# Designing an antibody Fv against a DUF2693 protein

The target was a DUF2693 domain-containing protein from Bacteroidales.

Target sequence: MKKQVTVTKENREFLEKAFKVSSVMIWKALTFESDTDLARRIRKLAVERGGIEMCFCPVLETMHDSDGYMRQYLPNGVMLEFNKNDGNGSVFFKGKEVRHYDQVMVSEIKFIQGWAMTLK

Starting Fv, numbered sequentially along each chain: VH: EVQLVESGGGLVQPGRSLRLSCTASGFTLSNYQMSWVRQAPGKGLEWVAEITRSKRGAHTEYAESVKGRFTISRDDSKSIVYLQMNSLRTEDTALYYCTRDTGSSLRHHGYLSFAMDVWGKGTTVTVSS VL: DIQMTQSPSSVSASVGDRVTITCRASQSIYHYLNWYQQKPGKAPKLLIYAYDRLASGVPSRFSGSGSGTDFTLTISSLQPEDFASYFCQQDPDLSWTFGGGTKVEME

This is the structural model for those sequences.
């Protein structure tokens, strides 16, 4: 599981110009792959411009599409369930629903996955 | 109008039991996670317990200070959430709030969080000899 | 448990002042931080969720910032109705915790 500072494309390009560094250097700073003074300054400015530190879990295993639901089983024993009919999502851990979300957008699934991977 | 109304508070002696009720109106209780939060006189907020939806068995979680003594439950048909408080101690003296917990994300970030978006007025529990 | 440390515990301020309240988590909570306002004798109400998103009906003079372990609530120009206690709360752990609170008082 990795953390990163998420920024808009516009703000990523601003950071490249402001610090006069390559896109690779910005990527290393924002993904915490570098912890130099420069990387810390890049992250600080990114957050000041609305960047958000996030827990990010890479997309895992293909979701199983069955009977109007999309389901994904995570390595830590979590099951994610997304209802294609109403757009709602649920997180199950140890056989019980631990969270429920209304109107989940496709772009939000990766953040639910990231949070769900933190459950122990 | 969305409302939560707590009841069942009172004065009890240490070691005794009390059951709090939270009556929900203006929304469908079965769609929501619910919590209890307490506030001792002149003190800050302390989350006490939560109960999730009952779709495949509700998950319950408790603060360490009440684990084993308190039980949260729900009756969705009556739109009521309960807090059964056993083996009460003087440090359980507080105003007890019921909360509706909801998960929503803002489109800007593409991420989701949970928060207590509706609070009742609370019911007072005093544990004193 | 994730410990939430809030500072200052109180602040005396006048109408029109800029007020800054900080909240620090004992481990990264990423962006999963909420703020609540509690006026004297009233129930708390949700002020900010997901660290910087204003709840419905909350005036734009309130703002949230920060990430990871360090978060800030700012009131840009204090109004008479803003004299209250403010609490942060972490939500990524299923066992939620609040900060100790900050009381904003009239000077």
């Amino acid at each position: 599981m990795k953390k990163q500072v998420t920024v808009t494309k516009e703000n990523r390009e601003f950071l490249e110009k402001a610090f006069k560094v390559s896109s690779v250097m910005i990527w290393k700073a924002l993904t915490f792959e570098s912890d130099t003074d420069l990387a810390r300054r890049i992250r600080k400015l990114a957050v000041e411009r609305g960047g958000i530190e996030m827990c990010f879990c890479p997309v895992l295993e293909t979701m199983h599409d069955s009977d109007g639901y999309m389901r994904q089983y995570l390595p830590n024993g979590v099951m994610l369930e997304f209802n294609k009919n109403d757009g709602n999502g649920s997180v199950f851990f140890k056989g019980k629903e631990v969270r429920h979300y209304d109107q989940v957008m496709v772009s939000e699934i990766k953040f639910i996955q990231g949070w769900a991977m933190t459950l122990k | 109008e969305v409302q939560l109304v707590e009841s069942g508070g009172g004065l009890v002696q240490p070691g005794r039991s009390l059951r709090l009720s939270c009556t929900a109106s203006g929304f469908t209780l079965s769609n929501y996670q619910m919590s209890w939060v307490r506030q001792a006189p002149g003190k800050g907020l302390e989350w006490v317990a939560e109960i999730t939806r009952s779709k495949r068995g509700a998950h319950t979680e408790y603060a360490e200070s009440v684990k084993g003594r308190f039980t949260i439950s729900r009756d969705d048909s009556k739109s009521i959430v309960y807090l059964q408080m056993n083996s009460l101690r003087t440090e359980d003296t507080a105003l007890y709030y019921c909360t509706r917990d909801t998960g929503s994300s803002l489109r800007h970030h593409g991420y989701l969080s949970f928060a207590m978006d509706v609070w009742g007025k609370g019911t007072t529990v005093t544990v004193s000899s | 448990d994730i410990q939430m440390t809030q500072s200052p515990s109180s602040v005396s301020a006048s109408v029109g002042d800029r007020v800054t309240i900080t909240c620090r988590a004992s481990q990264s909570i990423y962006h999963y931080l909420n703020w609540y306002q509690q006026k004297p004798g009233k129930a708390p109400k949700l002020l900010i969720y997901a660290y910087d998103r204003l709840a419905s009906g909350v005036p734009s003079r309130f703002s949230g910032s920060g990430s990871g372990t360090d978060f800030t609530l700012t009131i840009s120009s204090l109004q008479p109705e803003d004299f209250a206690s403010y609490f942060c709360q972490q939500d990524p752990d299923l066992s939620w915790t609040f900060g100790g609170g900050t009381k904003v008082e009239m000077e």

All structures and outcomes were computed rather than measured, each effect coming from a comparison of predicted interfaces.

## The CDR-H2 arginines

Round 1 made the change VH R53→I, removing an arginine that hydrogen-bonded to target S90 and H100 and formed a salt bridge with target E97. With isoleucine, the binder was predicted to grip the target worse. No reliable pose emerged, but the loss of those polar bonds was a plausible cause.

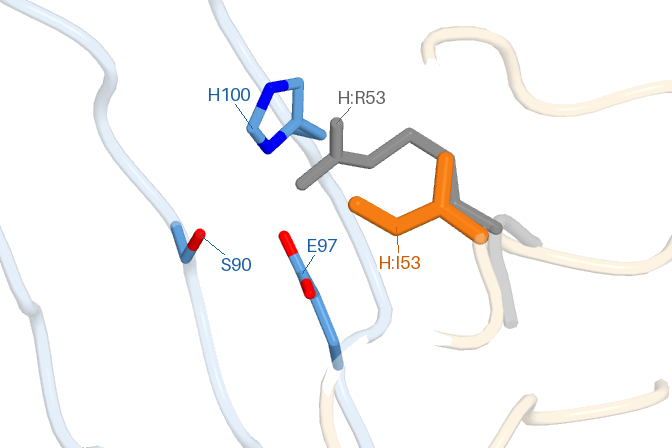
VH R53→I beside target S90, E97 and H100, with the old side chain gray, the new one orange and target residues blue. The close-ups each come from a single predicted structure, whose polar contacts are dashed; a bond that most other predictions lack is treated as absent in the text.

Round 2 tried VH R56→F. This arginine paired with target E81, rested against target F92 and lay near the like-charged target R71. The model expected binding to fall sharply. The variant could not be placed with confidence; an aromatic ring was probably a poor substitute for the salt bridge.

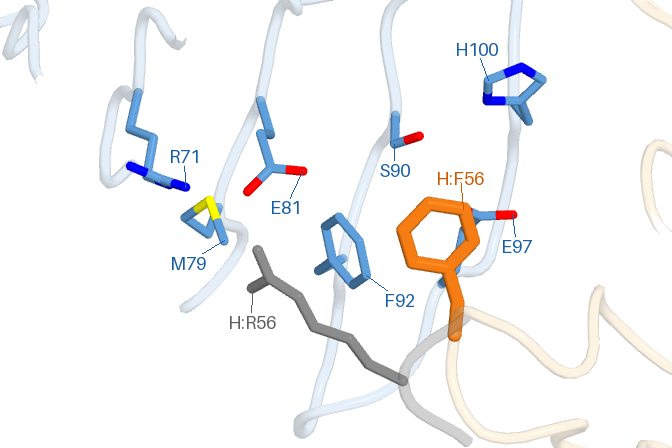
VH R56→F, overlaid on the earlier pose, near target R71, E81 and F92.

## CDR-H3 and its neighbouring loops

Round 3 combined VH G57→I, L112→V and F114→K with VL W96→L. On the target, VH G57 grazed K96 and E97, VH L112 lay against Y101, E108 and I112, VH F114 covered R99 and Y101, and VL W96 brushed R99. So changed, the Fv was predicted to bind much as before, and the baseline stood. VH I57 met target K96 and made a backbone hydrogen bond with target E97, while VH V112 kept only target Y101, VH K114 put a positive charge beside target R99, and VL L96 had no steady contact. Gains and losses may have cancelled.

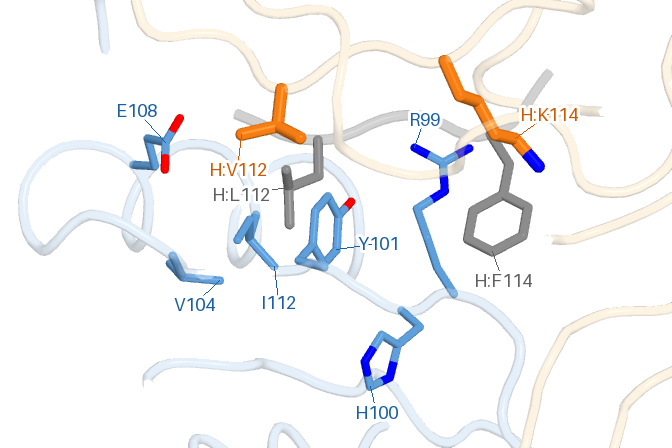
VH L112→V and F114→K near target R99, Y101, E108 and I112.

Round 4 tested VH F114→L alone, replacing the ring against target R99 and Y101. Predicted affinity was on a par with the baseline, and the change was not kept. Leucine touched only target R99, suggesting that the ring's second contact was dispensable.

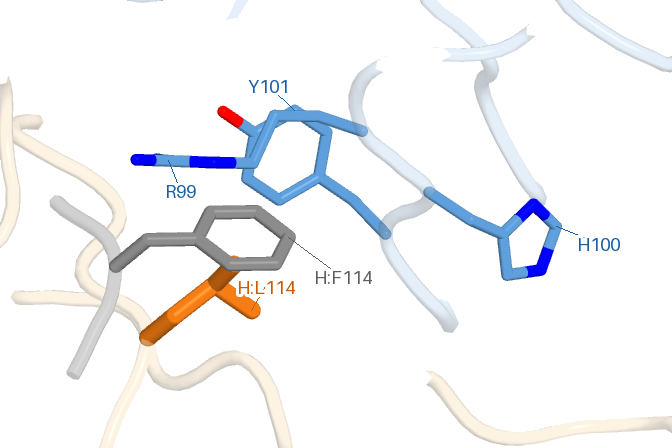
VH F114→L beside target R99, H100 and Y101.

Round 5 made VH R56→E, S105→K and L112→I with VL D93→E. VH R56 had paired with target E81, and VH L112 had touched target Y101, E108 and I112; the other two lacked steady contacts. In the model, this binder appeared to bind less tightly. The pose shifted, VH E56 sat near target E97, and VH T52 lost its contacts, although VH I112 kept leucine's partners. Repulsion between the glutamates may have contributed.

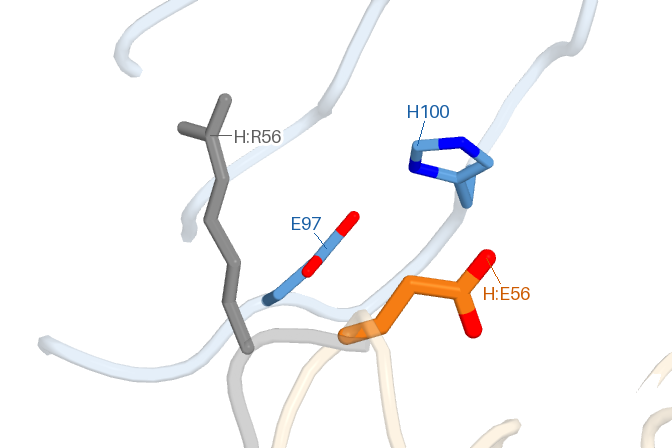
VH R56→E near target E97 and H100, with the old binder overlaid on the new pose.

Round 6 joined VH T52→I and G110→W to VL Y32→I. VH T52 hydrogen-bonded to the backbone of target E97 and touched target V98, VH G110 skimmed target E108 and F111, and VL Y32 leaned on target W115. The modelled complex was likely looser than the baseline's. With three changes and no trustworthy pose, the cause could not be assigned.

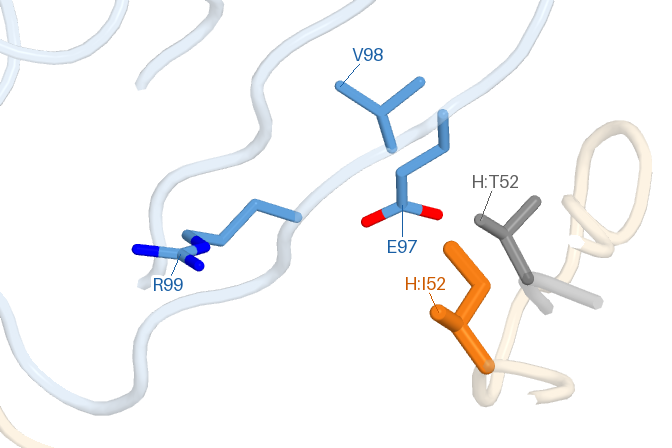
VH T52→I beside target E97, V98 and R99.

## The tyrosines facing target I52

Round 7 introduced VH Y111→K in CDR-H3, where tyrosine contacted target I52, M54 and F111. With lysine, the binder was predicted to grip about the same, so tyrosine stayed. Of those partners lysine retained only target F111, but new hydrogen bonds from VL Y32 and P92 to target W115 and T118 may have compensated.

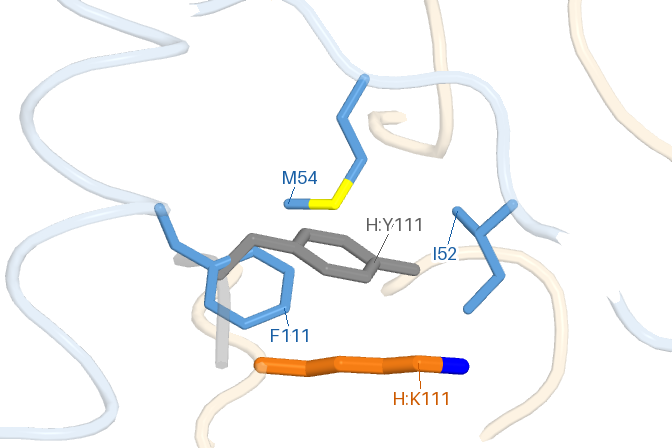
VH Y111→K near target I52, M54 and F111.

Round 8 made VL Y51→L in CDR-L2, at another residue touching target I52. The model expected binding to hold, and the baseline remained. Leucine made the same contact, which apparently did not require a ring.

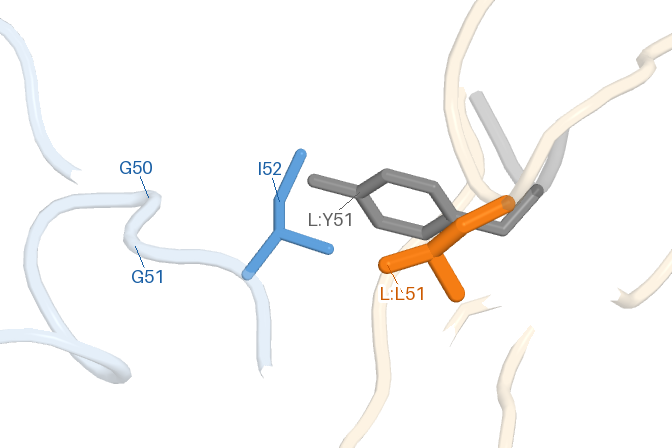
VL Y51→L beside target G50, G51 and I52.

## Along the target's strand and helix

Round 9 tried VH T52→W, replacing the CDR-H2 threonine bonded to the backbone of target E97 and nestled against target V98. Carrying tryptophan, the Fv was predicted to bind far less readily. Its pose was uncertain. Both this change and the isoleucine of round 6 added bulk and removed a hydroxyl, suggesting that a small polar residue suited this strand.

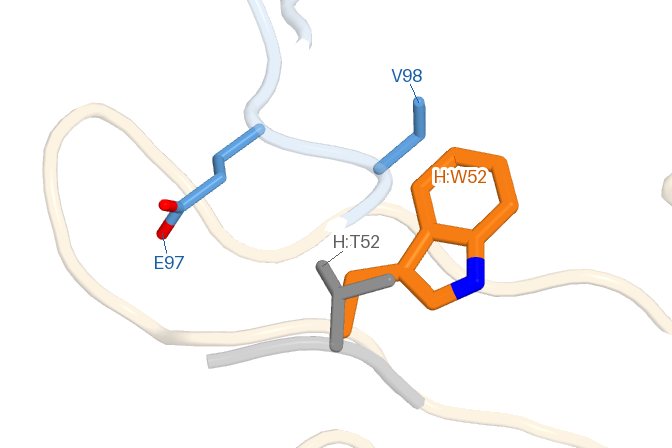
VH T52→W beside target E97 and V98.

Round 10 isolated VH L112→I, at the CDR-H3 leucine against target Y101, E108 and I112. The variant gained predicted affinity and became the baseline. Isoleucine kept the same partners, so contacts alone did not explain the gain. Its branching perhaps fitted better while preserving the reach that valine lacked. The accompanying changes in round 5 had apparently masked this benefit.

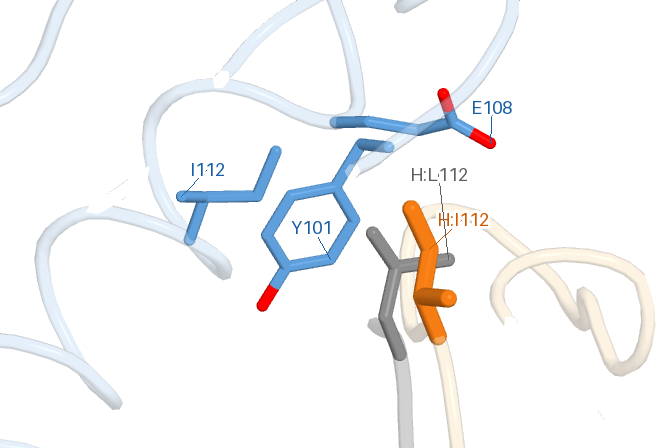
VH L112→I near target Y101, E108 and I112, with the old binder overlaid on the new pose.

Round 11 made VL P92→L in CDR-L3, where the proline's backbone hydrogen-bonded to target W115. With leucine, the modelled binder appeared to bind more tightly, and the change was kept. That bond survived, while target R99 exchanged a hydrogen bond to VL D91 for one to VH Q33 and a salt bridge with VH E50. Removing the rigid proline may have let the interface resettle.

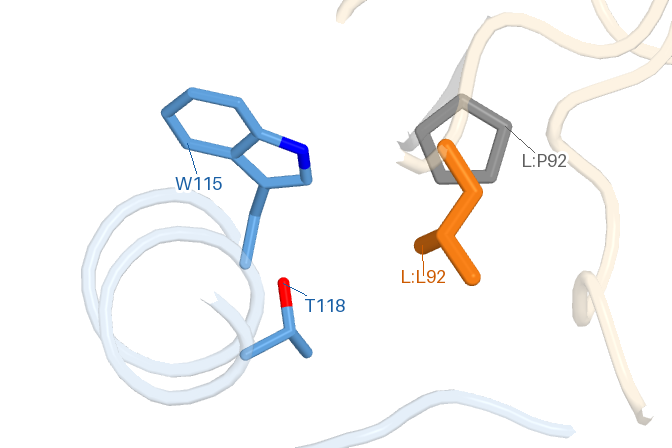
VL P92→L near target W115 and T118, with the old binder overlaid on the new pose.

## CDR-H3 and the surrounding contacts

Round 12 combined VH H109→F and G110→R with VL L92→D. Both VH residues had only grazed target F111, and VL L92 made the backbone bond to target W115. The computed complex was likely looser than the baseline's, and the changes were dropped. VH R110 reached target I52 and F111, and the backbone bond persisted, leaving the loss unexplained. Charges placed against these nonpolar surfaces may have been costly.

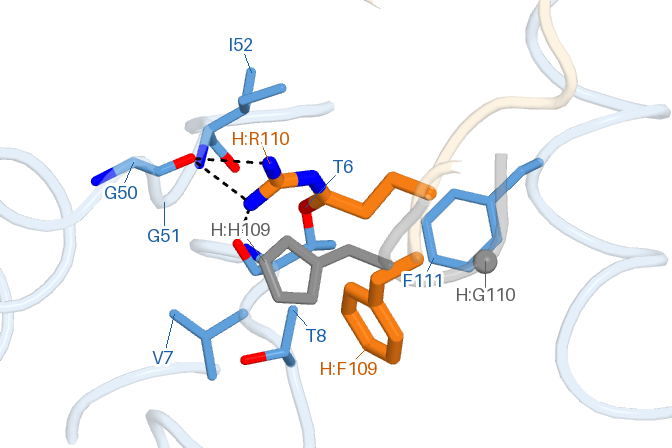
VH G110→R and H109→F near target T8, I52 and F111.

Round 13 brought VH G103→I, S105→R and H109→D together with VL H31→Y in CDR-L1. The first two positions had no steady contacts, VH H109 brushed target F111, and VL H31 touched target I52. This binder was predicted to grip better, and all four changes entered the baseline. VH I103 settled against target R99 and Y101, VH R105 formed salt bridges with target D102 and E108 and bonded to the target backbone at D102 and Q103, and VL Y31 covered target G50 and I52. Together these additions probably outweighed any repulsion between VH D109 and target E10 and the loss of the VH Q33 and E50 bonds.

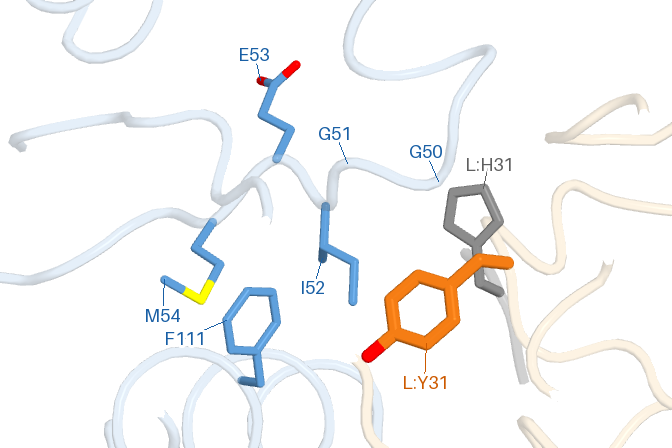
VL H31→Y near target G50, I52 and F111.

Round 14 made VH G57→N and Y111→R with VL R53→N. VH G57 shared a backbone hydrogen bond with target E97, VH Y111 contacted target T8, N11, R49 and F111, and VL R53 paired with target E10. The model expected binding to rise, and all three were kept. In a shifted pose, VH N57 added a hydrogen bond to the backbone of target G95, VH R111 touched only target F111, and VL N53 had no steady partner. VH Q33 and E50 regained their bonds to target R99, so firmer contact along that strand may have outweighed losses elsewhere.

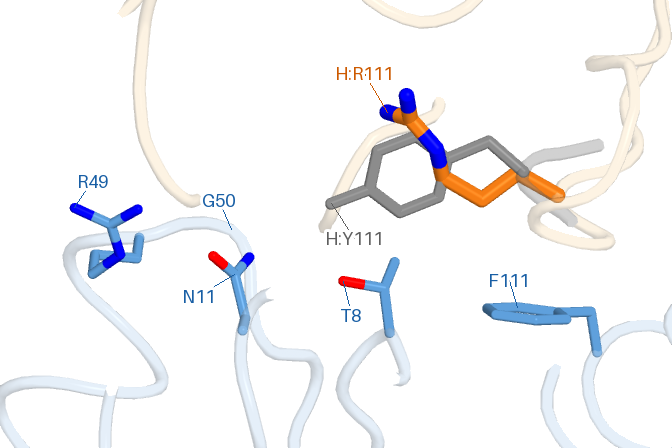
VH Y111→R near target T8, N11, R49 and F111.

## The interface as a whole

The best design, from round 14, was predicted to bind far better than the starting Fv: VH: EVQLVESGGGLVQPGRSLRLSCTASGFTLSNYQMSWVRQAPGKGLEWVAEITRSKRNAHTEYAESVKGRFTISRDDSKSIVYLQMNSLRTEDTALYYCTRDTISRLRHDGRISFAMDVWGKGTTVTVSS VL: DIQMTQSPSSVSASVGDRVTITCRASQSIYYYLNWYQQKPGKAPKLLIYAYDNLASGVPSRFSGSGSGTDFTLTISSLQPEDFASYFCQQDLDLSWTFGGGTKVEME

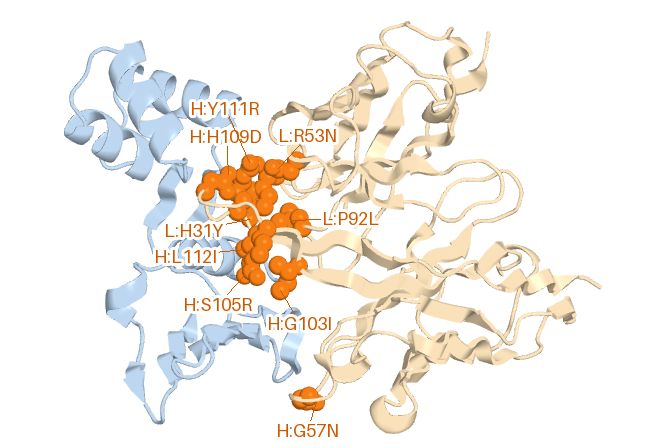
The whole final complex, with the target pale blue, the binder pale orange and side chains differing from the start as orange spheres.

The predictions favored a polar CDR-H2 along the target strand around E97: a small hydrogen-bonding residue at VH 52 and arginines at VH 53 and 56, facing target E97 and E81. Near the target helix they favored hydrophobic side chains, with VH I112 against target Y101 and VL Y32, L92 and L94 around target W115. Only VH I112 and VL L92 improved predicted binding as single changes; nonpolar VH I103, positive VH R105, polar VH N57 and aromatic VL Y31 arrived in favorable groups. VH 111, VH 114 and VL 51 tolerated nonaromatic replacements.

The predictions argued against bulk at VH 52 and hydrophobic replacements for the CDR-H2 arginines. Less certainly, because the changes came in groups, they disfavored acids at VH 56 or VL 92 and large side chains at VH 110.